User: A helical isoleucine sits among the polar and charged residues of a site on this target, a bacterial DUF2203 family protein. How does my nanobody meet it?

Target: MSDERRRWSLETARALLPEVRARTERAVREFEALDAERRALAERSGAEASDDADEAGDDAAPAADEDAFDAGDERARVEARLRACISRWVREMEALGLEVKGAWLVDFDNGSGYYCWRWPEHDVAHFHGYDEGFASRVRIQ

Starting nanobody: QLQLVESGGGLVQAGGSMRLSCAASRNVSNYAMGWHRQAPGKQRELVAKIDNGETYYADSVKGRFTISRDNTKNTVYLQMNSLKVEDTAVYYCAAYVFSGLLSYWGQGTQVTVSS

Predicted complex (target, then binder):
């Protein structure tokens, strides 16, 4: 029953944007550093690309030497940190009253649709209706 | 937080058809969406996925199942035709962000195909 939705005018969305940009930039930089670490680990171990998340290994891997075991634990730790980074950013955007609609993409609900912003855009300059998305957004005059 | 609720499951005879629905609590037009299933004693498997107009189907369901979405209703569908006993499973709707590093899951709906 509580109405948790915030409503934004273009002016209030633009006024919040410096904080949104700063928080998003920190998250992006942390994500990129972790993702680079994950890719470096995958190259060293020769780990194959996993299928979709629902199929992660139903069979136990063959008993591997210590290096293979250590590499598997390290990958899991880095992936956990990637997920934590993303979840923190999502939580921060939602606490500001925004709706996360994709990677680094947030919407400001204005009562009739959304003002739409995606990192690293410098301003809130696009709009789309409630039944539309990023690809069909239009520039605000 | 995004919530997904599946519906449309139930009992159906082999050779029959069924449509599953997945209602999202907010706009999901920018999300990749998918259906997974888990049969008793088996691992959950991806059945169908739709991402920005591109679709994927597991080999076991190609030509029989069709995923679609209606963004005006924030709903994703799985049309299942020519059902087989081996299609019996709990079917889960999923939404994906960040190439699957963040995902949201429904509670599942049972589909039972009798011979």
């Amino acid at each position: 029953m509580s109405d948790e939705r915030r409503r934004w005018s273009l002016e209030t969305a633009r006024a919040l944007l410096p904080e949104v940009r700063a928080r998003t930039e920190r998250a992006v930089r942390e994500f990129e550093a972790l993702d680079a670490e994950r890719r470096a680990l995958a190259e060293r171990s020769g780990a194959e690309a996993s299928d979709d998340a629902d199929e992660a290994g139903d069979d136990a891997a063959p008993a591997a030497d210590e290096d293979a075991f250590d590499a598997g634990d390290e990958r899991a730790r880095v992936e956990a940190r990637l997920r934590a980074c993303i979840s923190r950013w999502v939580r921060e955007m939602e606490a500001l009253g925004l709706e996360v609609k994709g990677a680094w993409l947030v919407d400001f609900d204005n009562g009739s649709g959304y003002y739409c912003w995606r990192w690293p855009e410098h301003d809130v300059a696009h709009f789309h209706g409630y039944d539309e998305g990023f690809a069909s957004r239009v520039r605000i005059q | 937080q995004l919530q997904l609720v599946e519906s449309g499951g139930g009992l159906v005879q082999a050779g029959g058809s069924m449509r599953l629905s997945c209602a999202a609590s907010r706009n999901v037009s920018n999300y990749a969406m998918g259906w997974h299933r888990q049969a008793p004693g088996k691992q959950r498997e991806l059945v169908a996925k739709i991402d920005n107009g591109e679709t994927y189907y597991a080999d076991s369901v190609k030509g029989r199942f069709t995923i679609s979405r209606d963004n005006t209703k924030n709903t994703v569908y799985l049309q299942m035709n020519s059902l087989k006993v081996e299609d019996t499973a709990v079917y889960y709707c999923a939404a994906y962000v960040f190439s699957g590093l963040l995902s949201y899951w429904g509670q599942g709906t049972q589909v039972t195909v009798s011979s």

Reply: All structures and binding effects described here are computed, not measured. Numbering is sequential along each chain, without an antibody scheme.

That isoleucine, Ile86, lies against Phe98, Leu101 and Leu102 of the binder's CDR3 loop. In CDR1, Asn27, Asn30 and Tyr31 hydrogen-bond to the target's backbone, while Arg26 forms a salt bridge with target Glu94.

User: What happens with S29D and N30D together?

Reply: Predicted affinity is lower, so the starting design remains the parent. Binder Ser29 grazes target Glu132 and Gly133, whereas Asp29 finds no lasting partner. Asp30 keeps the hydrogen bond to target Phe134's backbone, but binder Asn27 loses its bond to target Tyr130.

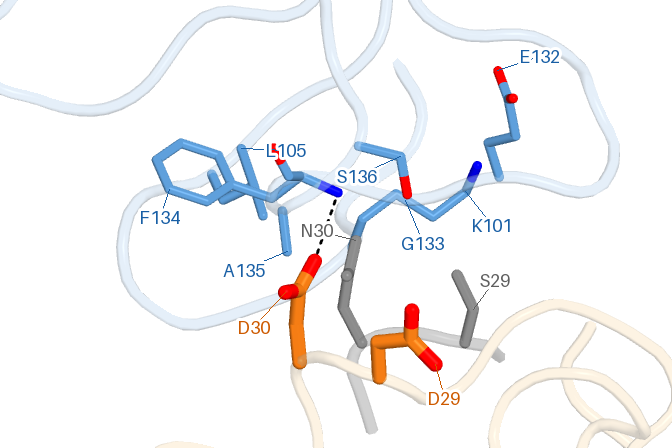
S29D and N30D near target Lys101, Leu105 and Glu132 through Ser136, with old side chains gray, new ones orange and target residues blue. Throughout, dashed lines are the polar contacts of just the one model drawn; some don't hold up in repeat predictions, and the text doesn't count them.

User: And N30D alone?

Reply: Predicted binding is improved, and this variant becomes the parent. Asp30 retains the asparagine's contacts and adds packing against target Lys101, Gly133 and Phe134. The lysine's positive charge may offset repulsion from nearby target Asp107. The comparison implicates S29D in the earlier loss, perhaps because it puts an acid beside target Glu132.

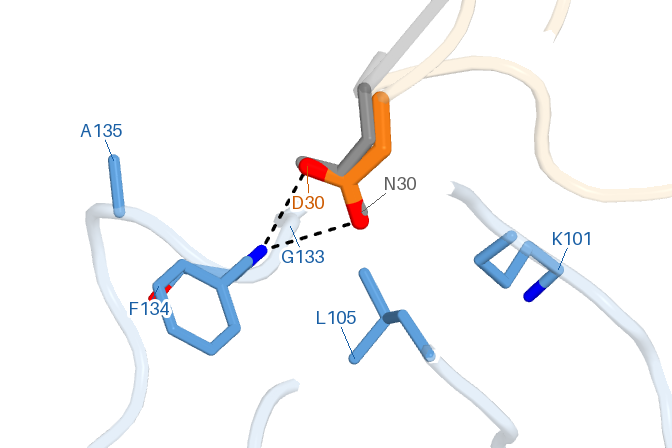
N30D with target Lys101, Leu105, Gly133 and Phe134.

User: What about S99F with L102Y?

Reply: The pair is predicted to strengthen binding, and both replacements carry forward. Phe99 reaches target Asp51, where serine had no stable contact. Tyr102 extends beyond leucine's contact with target Ile86 to Ser87 and Val90. The nanobody shifts, and its Tyr104 gains a hydrogen bond to target Glu94. This variant alone cannot apportion the credit.

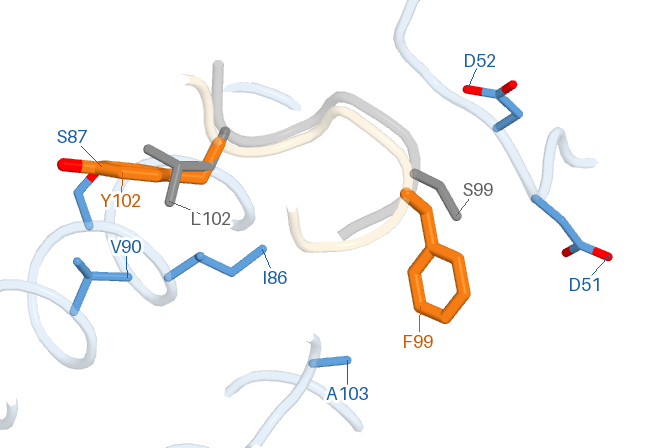
S99F and L102Y with target Asp51, Ile86, Ser87 and Val90.

User: How do Y31D and Y102L fare?

Reply: They are predicted to be severely damaging, and the parent stays. They remove the tyrosines that meet target Val100 and Lys101 and cover the helix around Ile86. No reliable binding arrangement emerges, so the new contacts are unknown.

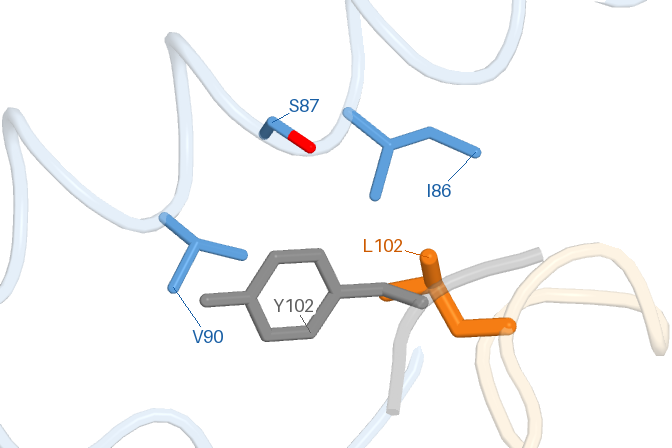
Y102L with target Ile86, Ser87 and Val90.

User: What do D30S and G100K do?

Reply: Predicted affinity is much lower, so neither is kept. Ser30 only brushes target Lys101 and Glu132, giving up aspartate's bond to Phe134. Binder Lys100 touches target Asp51, but glycine's backbone bond to target Arg83 disappears. The binder also moves, loosening its Asn27 contacts. Either replacement could be responsible.

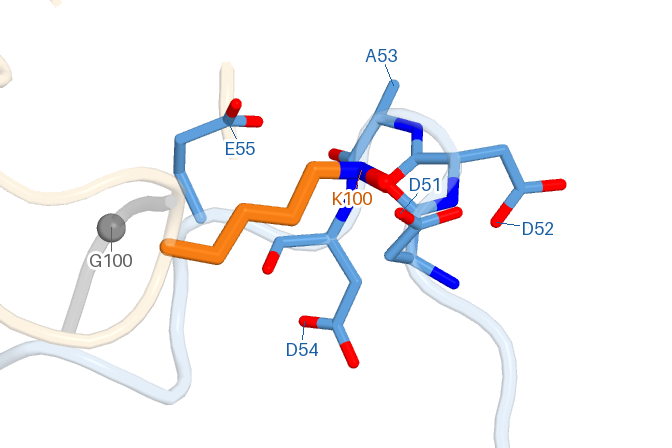
G100K with target Asp51 through Glu55.

User: And V28I?

Reply: It is predicted to be advantageous and joins the parent. Neither valine nor isoleucine holds a steady contact with the target, so the contacts do not explain the gain.

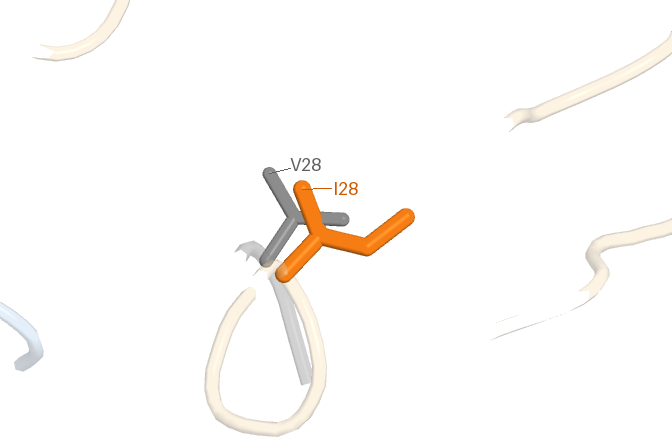
V28I, with no target residue close enough to draw.

User: What does Y102L do by itself?

Reply: Predicted binding is sharply reduced, so Tyr102 stays. Leucine keeps target Ile86 but lets go of Ser87 and Val90, and binder Tyr104 loses its bond to target Glu94. This isolates the tyrosine's value, which probably comes from its broad ring spanning adjacent helical turns.

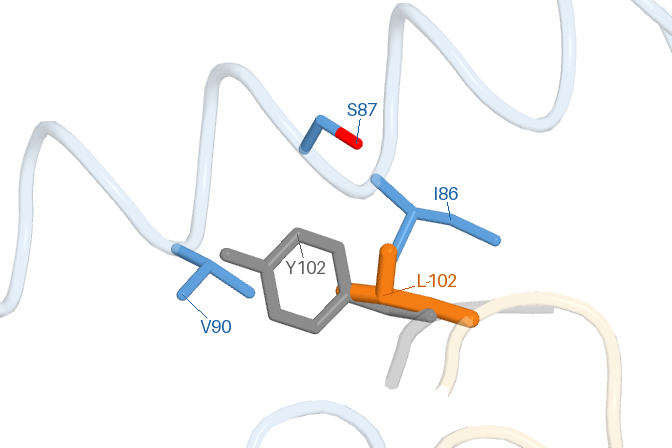
Y102L beside target Ile86, Ser87 and Val90.

User: How about N27F?

Reply: This is predicted to weaken binding greatly, and the parent stands. Binder Asn27 rests against target Tyr114 and Tyr130 and hydrogen-bonds to the backbone of Tyr130 and Glu132. Phenylalanine, in a shifted complex, retains only the Tyr130 packing. Its ring cannot supply the amide's hydrogen bonds, a likely cause of the loss.

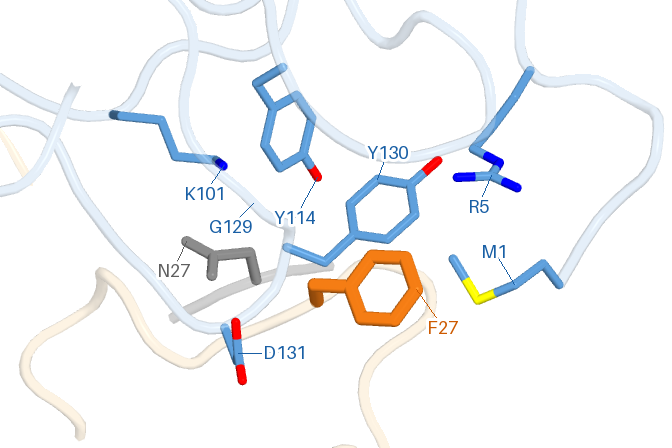
N27F with target Tyr114, Tyr130 and Asp131.

User: What follows from Y31N?

Reply: Predicted affinity is far lower, and the replacement is dropped. Binder Tyr31 bonds to target Val100's backbone and lies against Lys101. Asparagine sustains neither contact, and the binder repositions. Polarity alone seems insufficient without tyrosine's reach and flat surface.

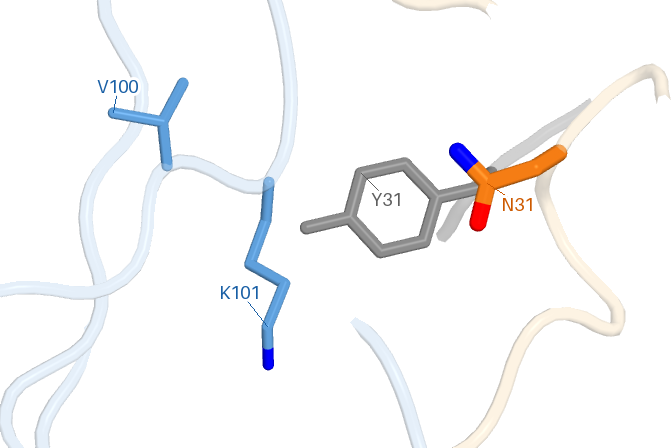
Y31N with target Val100 and Lys101.

User: And N27R?

Reply: It is predicted to be highly damaging, so Asn27 remains. Like phenylalanine, arginine touches target Tyr130 but loses Tyr114 and the backbone bonds. The shifted binder gains a salt bridge from its Asp30 to target Lys101, apparently too little compensation. Since arginine can donate hydrogen bonds, this position probably needs asparagine's compact geometry as well.

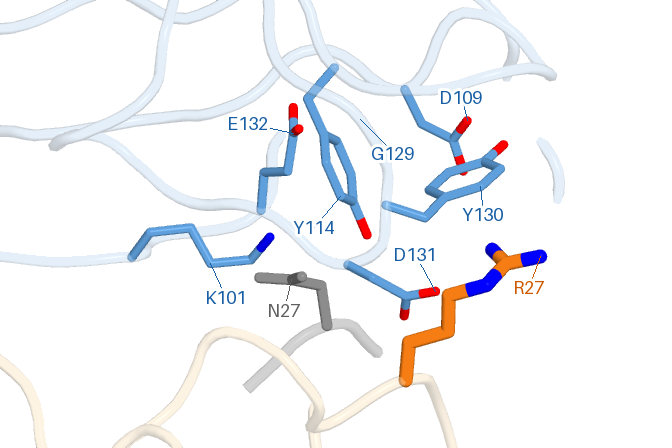
N27R with target Lys101, Tyr114, Tyr130 and Glu132.

User: What is the effect of F98Y?

Reply: Predicted affinity is higher, making this the parent. Phe98 contacts target Ile86, Trp89, Ala103 and Trp104; Tyr98 keeps Ile86 and trades the others for Phe31. As the binder resettles, its Val97 packs against target Val100 and forms a backbone-to-backbone hydrogen bond with Ala103. The hydroxyl shows no bond to the target, so the benefit may come from reseating the loop.

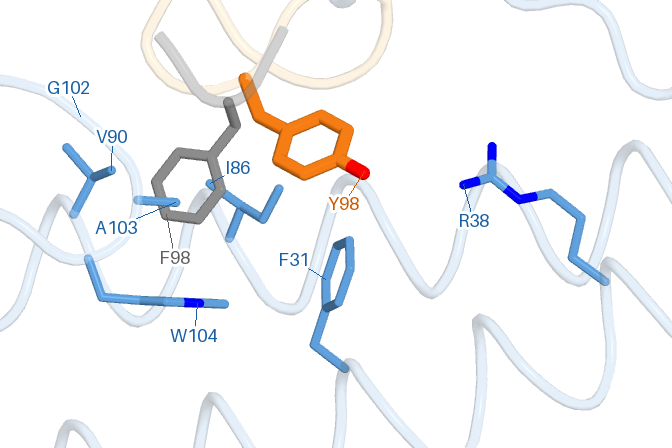
F98Y with target Phe31, Ile86, Ala103 and Trp104.

User: What about Y98T?

Reply: Predicted binding is reduced, and Tyr98 is retained. Threonine bonds to target Ala103's backbone but leaves Phe31 and Ile86, while binder Val97 loses its own bond to Ala103. A small polar group seems a poor exchange for a ring covering hydrophobic surface.

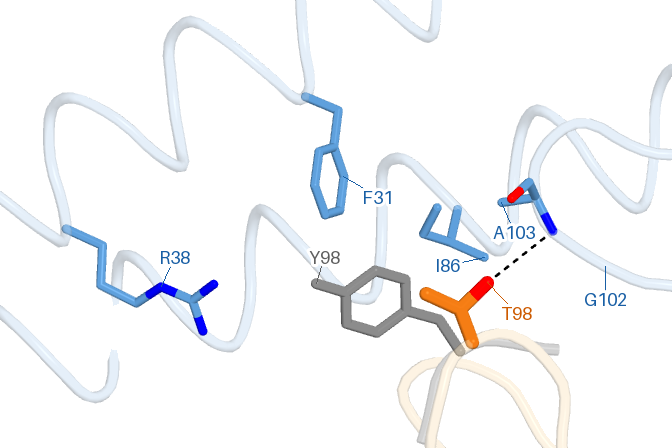
Y98T with target Phe31, Ile86 and Ala103.

User: How do D30E and Y104D behave together?

Reply: They are predicted to weaken binding severely, and neither carries forward. In the parent, Asp30 bonds to target Phe134 and Tyr104 to target Glu94; the variant cannot be placed with confidence. Glutamate may be too long, or Asp104 may repel Glu94, but the effects cannot be separated.

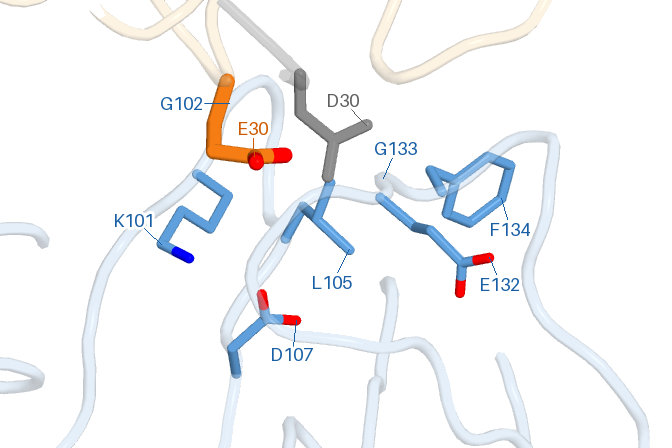
D30E with target Lys101, Leu105, Asp107 and Phe134.

User: And Y102L in the parent carrying Tyr98?

Reply: Predicted affinity is lower again, though less drastically, and the tyrosine stays. Leucine now reaches target Ser87 as well as Ile86 but still misses Val90, consistent with a benefit from wider helix coverage.

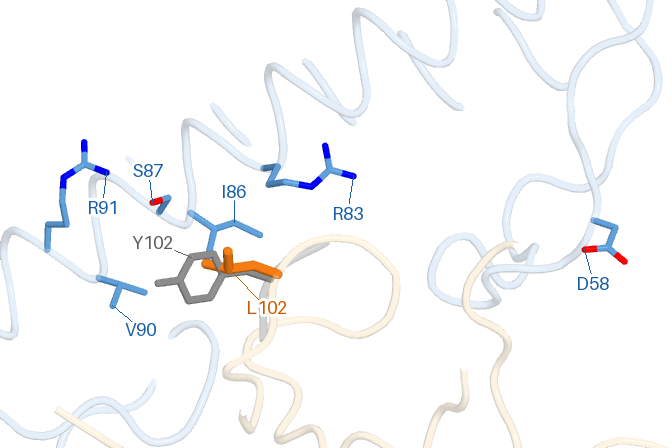
Y102L with target Arg83, Ile86, Ser87 and Val90.

User: What does R26D do?

Reply: Predicted binding is greatly reduced, so the parent is kept. Binder Arg26 now forms a salt bridge with target Glu99 and lies against target Arg5, despite the arginines' like charges. Aspartate yields no dependable complex. It plausibly sacrifices that packing and turns attraction to Glu99 into repulsion.

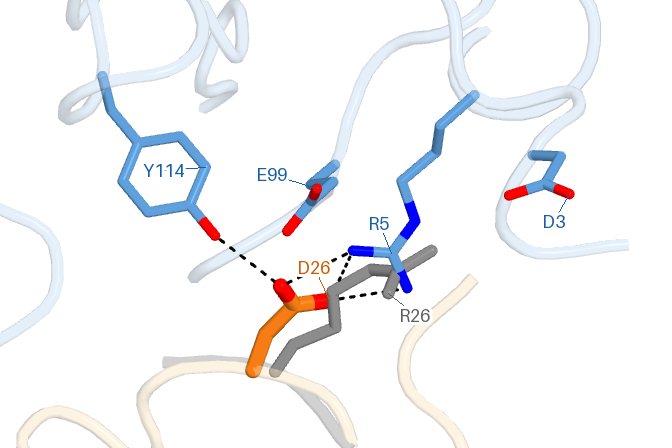
R26D with target Asp3, Arg5, Glu99 and Tyr114.

User: Which design comes out best overall?

Reply: The one carrying V28I, N30D, F98Y, S99F and L102Y. Its predicted affinity is much higher than the starting nanobody's, and its interface is modelled with confidence.

Final design: QLQLVESGGGLVQAGGSMRLSCAASRNISDYAMGWHRQAPGKQRELVAKIDNGETYYADSVKGRFTISRDNTKNTVYLQMNSLKVEDTAVYYCAAYVYFGLYSYWGQGTQVTVSS

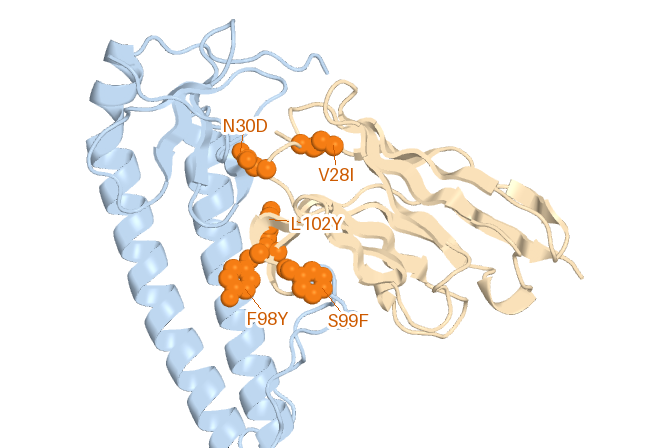
The final complex, with the target pale blue, the binder pale orange and side chains that differ from the start as orange spheres.

User: What does this target want from a binder?

Reply: In CDR3, the predictions favor aromatic and hydrophobic cover around target Ile86: Tyr98 and Leu101 reaching target Phe31, and Tyr102 extending to target Val90. Hydrogen bonds from binder Val97 and Tyr104 flank this patch.

In CDR1, they favor well-fitted polar groups: Asn27, Asp30 and Tyr31 for the target's exposed backbone, and positively charged Arg26 for target Glu99. Binder Ile28 helps without a steady contact, while Phe99's own contribution is unresolved.

On the binder, they argue against acids at 26 or 29, bulky residues at 27, and smaller side chains in place of the tyrosines at 31, 98 and 102.